Interviewer: The target is Toxin, from Pseudomonadota: MKRLLFSPAAQRDVEGIWEYSADQWGVDQADHYVDMIGDACTSLATRLRQGVIVDAREGYRKLLVASHAIYYRDEDEAIAIIRVLHGRQDRARNLP

The starting minibinder is: MITYRGVDRILQEIAGKFSEEQIFDLIELAAEYEAKNGLEPDMDYTEEELEAMSPQEAAQVLIDYFRKANQ

Every structure, gain, loss and tie discussed here is computed rather than measured.

What does D8W+G16F in the binder do to complex formation?

Designer: It is predicted to disfavour it, so the start remains the incumbent. In helix 1, D8 forms salt bridges with the target's R12 and R83, while G16 grazes its H86 and R88. The variant has no reliable placement. Lost charge or added bulk could be responsible.

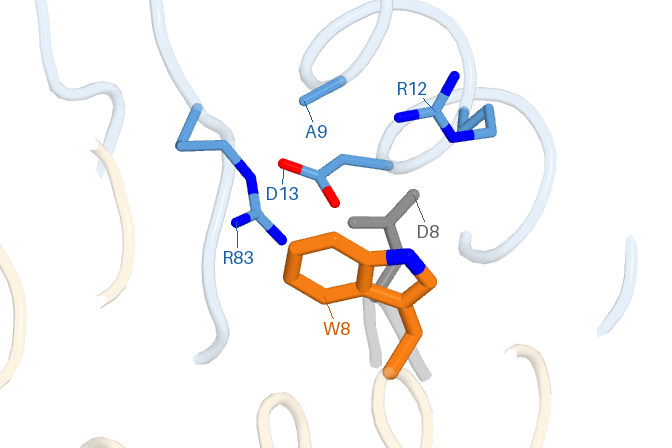
D8W near target R12, D13 and R83, with the old side chain gray, the new one orange and target residues blue. Throughout, dashed lines are the polar contacts of just the one model drawn; only those that persist from model to model count as bonds in the text.

Interviewer: Is binding gained or reduced with G16P+A30M?

Designer: Gained, by prediction, and this becomes the incumbent. P16 rests against target H86, G87 and R88, and binder L11 picks up target L85. In helix 2, M30 just reaches target R83, where alanine had no stable contact. Proline's ring may supply packing surface that glycine lacks, though neither substitution is isolated.

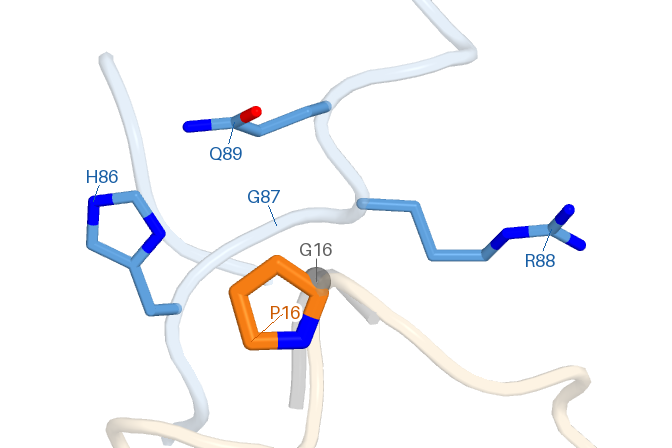
G16P beside target H86, G87 and R88.

Interviewer: In deciding what to keep, should we expect D8E+P41L to bind worse than the incumbent?

Designer: No, it is predicted to bind far better, and both substitutions carry forward. E8 keeps the salt bridges to target R12 and R83 and also packs against R12, as binder L39 now does, while binder Y4 loses that packing. Glutamate's extra methylene may suit the long arginine side chain. Loop position 41 makes no lasting contact either way, but replacing its proline could contribute indirectly.

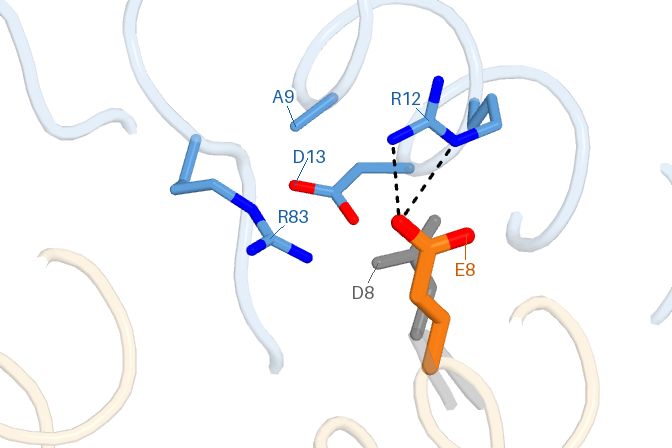
D8E beside target R12, D13 and R83.

Interviewer: If I14F were built, would it beat the incumbent?

Designer: Most likely, the prediction says, and it takes over. Neither side chain at this helix 1 position steadily touches the target. Elsewhere, binder I23 and I27 gain packing against target Y71, while binder E20 loses its hydrogen bond to Y71 and its packing against target K62. The larger ring may shift how the helices sit.

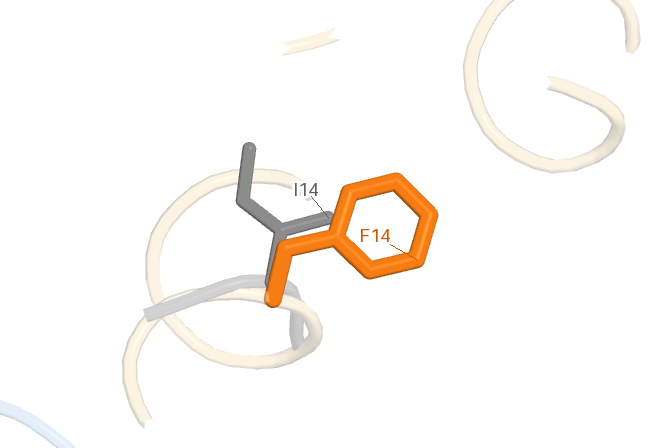
I14F, with no target residue near enough to draw.

Interviewer: Predict the effect of F24I on complex formation.

Designer: It is predicted to be essentially unaffected, so F24 stays. Both side chains, in helix 2, lie against target V54, R57, Y60 and Y71. This largely hydrophobic patch apparently doesn't require an aromatic partner.

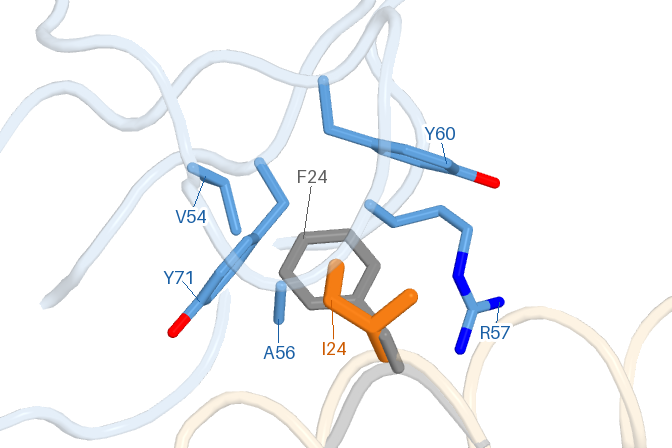
F24I among target V54, R57, Y60 and Y71.

Interviewer: Does I2L+E34L strengthen or weaken binding?

Designer: It greatly weakens predicted binding. Loop residue I2 has no stable target contact, whereas E34, in helix 2, pairs with target R12. Leucine cannot form that salt bridge, which is the likelier cause, although the variant's bound arrangement is uncertain.

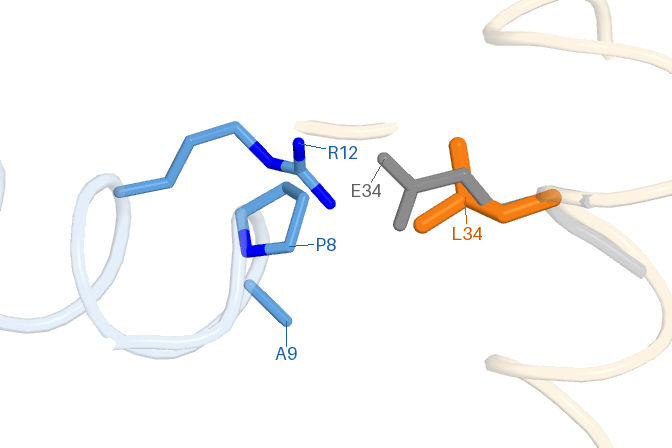
E34L, overlaid on the incumbent's pose, near target P8, A9 and R12.

Interviewer: Should F24I+E34V bind worse than the incumbent?

Designer: Yes, far worse in the prediction, with no dependable placement. F24I alone preserves the packing around target Y60 and Y71 and is neutral, which points to E34V. Valine removes the charge facing target R12 and also suits a helix less well.

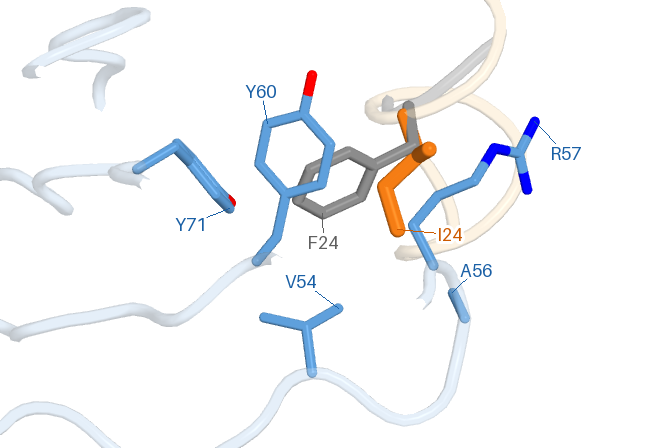
F24I, overlaid on the incumbent's pose, near target V54, R57, Y60 and Y71.

Interviewer: Would F24Y+L39W, once built, outdo the incumbent?

Designer: Probably not; it is predicted to fall far short. Tyrosine adds a hydroxyl where F24 meets the hydrophobic patch, and tryptophan enlarges the loop residue lying against target R12. Either might fit poorly, but the modelled complex is too uncertain to say which.

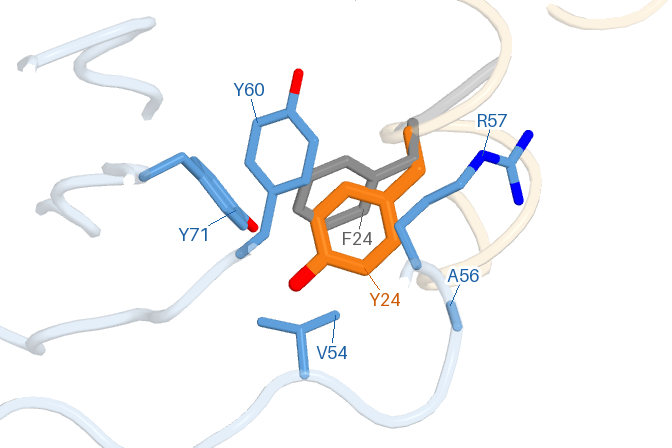
F24Y, overlaid on the incumbent's pose, near target V54, R57, Y60 and Y71.

Interviewer: How does L11I+D25E affect complex formation?

Designer: Little change is predicted, and the incumbent stays. In helix 1, I11 only brushes target L85, where leucine packed. In helix 2, E25 only brushes target R57, where aspartate formed a salt bridge. Binder E8 also loses its bridge to target R83. These thinner contacts don't explain the tie.

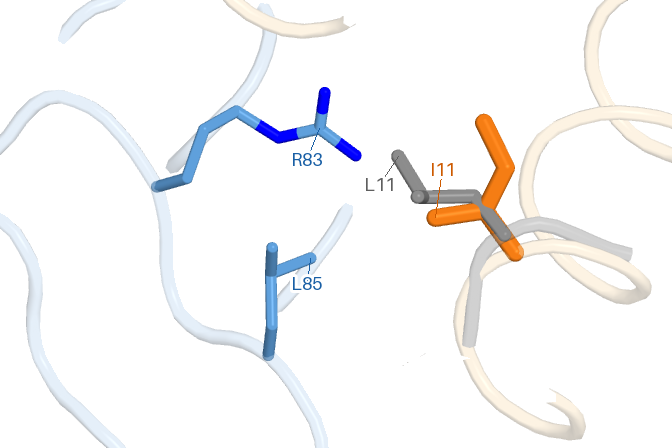
L11I beside target R83 and L85.

Interviewer: Is binding gained or reduced with Y4E+F24G?

Designer: Reduced, as computed. In helix 1, E4 forms a salt bridge with target R12, which tyrosine hardly reached. But G24 gives up the hydrophobic patch, keeping only a glancing contact with target R57. Lost packing and glycine's tendency to loosen helices probably outweigh the new charge pair.

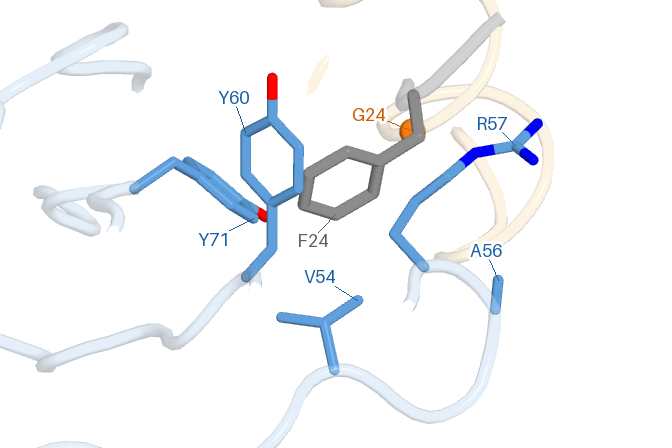
F24G near target V54, R57, Y60 and Y71.

Interviewer: Should we expect weaker binding from F24L+D25E?

Designer: No, it is expected to be about the same, so neither substitution is kept. L24 covers the same four target residues as phenylalanine, and E25 here retains the salt bridge to target R57. Preserving hydrophobic bulk and charge seems sufficient.

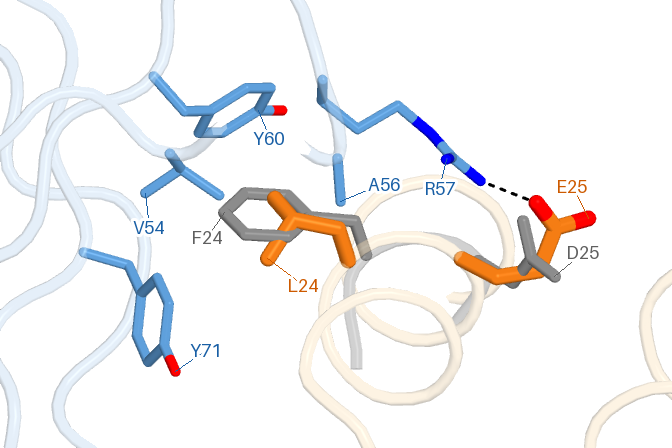
F24L+D25E near target V54, R57, Y60 and Y71.

Interviewer: Assuming L11W+L39D were built, would it beat the incumbent?

Designer: Probably not; its predicted binding is far worse. W11 still packs against target L85 and adds R83. However, D39 loses leucine's contact with target R12 without forming a salt bridge, and binder E8 stops packing there too. Stripping the packing from that arginine may be costly, though tryptophan's bulk could also matter.

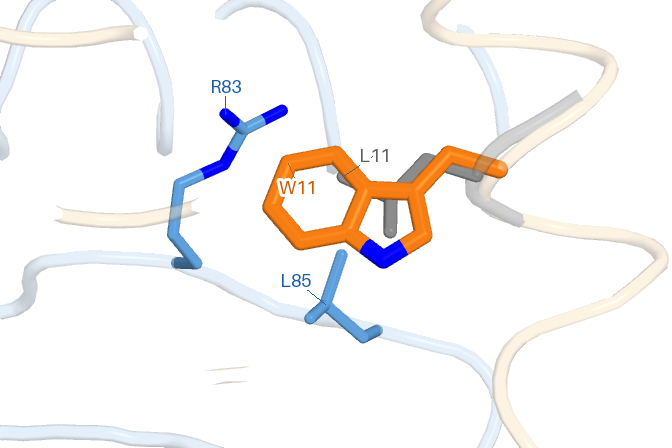
L11W beside target R83 and L85.

Interviewer: What do you predict for complex formation with F24I+D25E?

Designer: No real change is predicted, so the incumbent holds. I24 again covers the hydrophobic patch. Binder positions 21 and 25 both lose their salt bridges to target R57, while binder E28 gains a hydrogen bond to target Y60. The acids around R57 may be partly redundant.

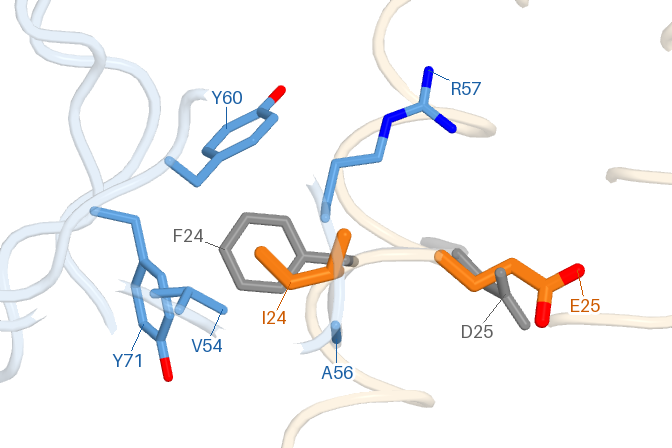
F24I+D25E near target V54, R57, Y60 and Y71.

Interviewer: Does binding rise or fall with Q12F+E34W?

Designer: It falls sharply in the prediction, leaving no trustworthy pose. Q12, in helix 1, hydrogen-bonds to the backbone of target V84 and H86 and packs against L85. Phenylalanine's side chain cannot make those hydrogen bonds, and W34 cannot keep the salt bridge to target R12. Other designs lacking E34 also fare far worse, so the share due to Q12F is unknown.

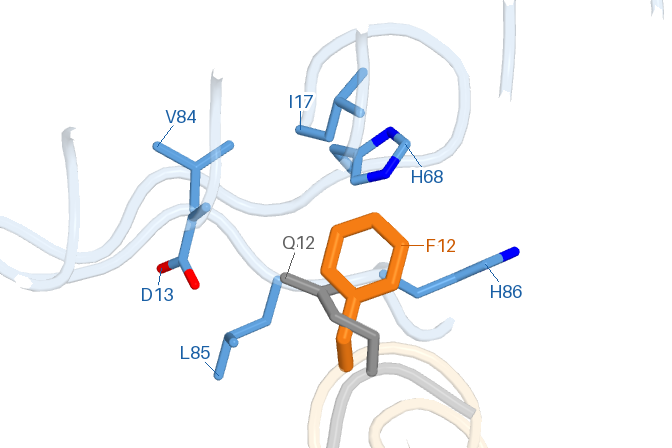
Q12F near target V84, L85 and H86.

Interviewer: Should P16L bind worse than the incumbent?

Designer: No, modelled binding is about level, and proline stays. Leucine keeps proline's packing against target H86 and G87 and adds R88. This edge of the site seems to accept either nonpolar side chain without rewarding extra reach.

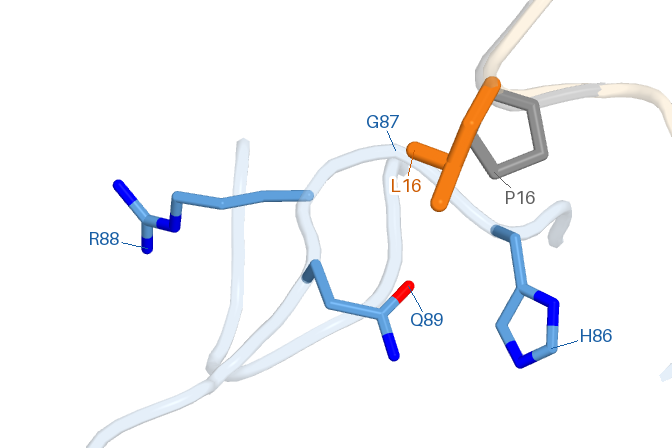
P16L beside target H86, G87 and R88.

Interviewer: Would an M30Q variant beat the incumbent?

Designer: Probably not; they are predicted to be even, and methionine stays. Both side chains merely skim target R83, so polarity here probably matters little. Binder E8 loses its salt bridge to R83, again without evident cost.

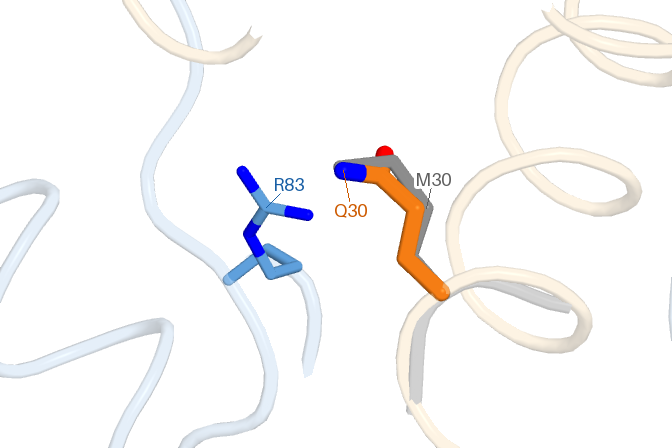
M30Q beside target R83.

Interviewer: Which design is best overall?

Designer: The one carrying D8E+I14F+G16P+A30M+P41L, which has a confidently modelled interface and is predicted to bind far better than the start: MITYRGVERILQEFAPKFSEEQIFDLIELMAEYEAKNGLELDMDYTEEELEAMSPQEAAQVLIDYFRKANQ

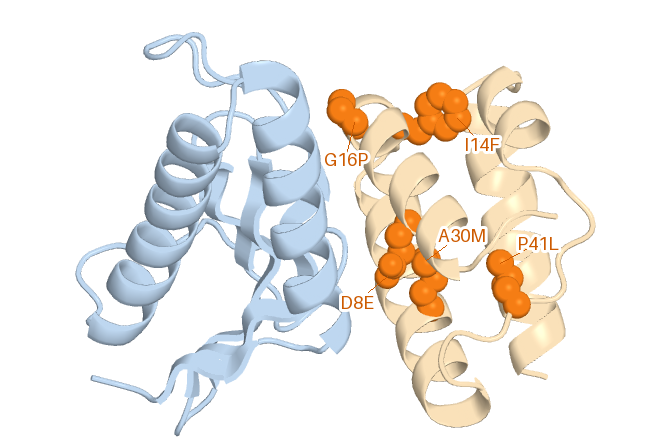
The final complex, with the target pale blue, the binder pale orange and side chains differing from the start as orange spheres.

Interviewer: What does this target want from a binder?

Designer: The predictions favour surrounding target R12 with both negative charge and packing, supplied by binder E8, E34 and L39. Every design replacing E34 or L39 fares far worse, though each carries a second substitution.

They also favour a sizeable hydrophobic side chain at binder position 24, against target V54, R57, Y60 and Y71. Phenylalanine, isoleucine and leucine all serve, with binder I23 and I27 packing alongside. Along target V84 to G87, the best design uses Q12 for backbone hydrogen bonds, leucine at 11 and proline at 16, where leucine does equally well. Away from the contact surface, phenylalanine is favoured over isoleucine at 14.

Binder E21, D25 and E28 pair with target R57, and binder E20 with target K62, although not every bridge to R57 appears necessary. The predictions argue against removing the acid at 8 or 34, replacing L39 or cutting position 24 down to glycine. They also suggest caution with new aromatics at the interface, since every design adding one at 8, 11, 12, 16, 34 or 39 falls behind.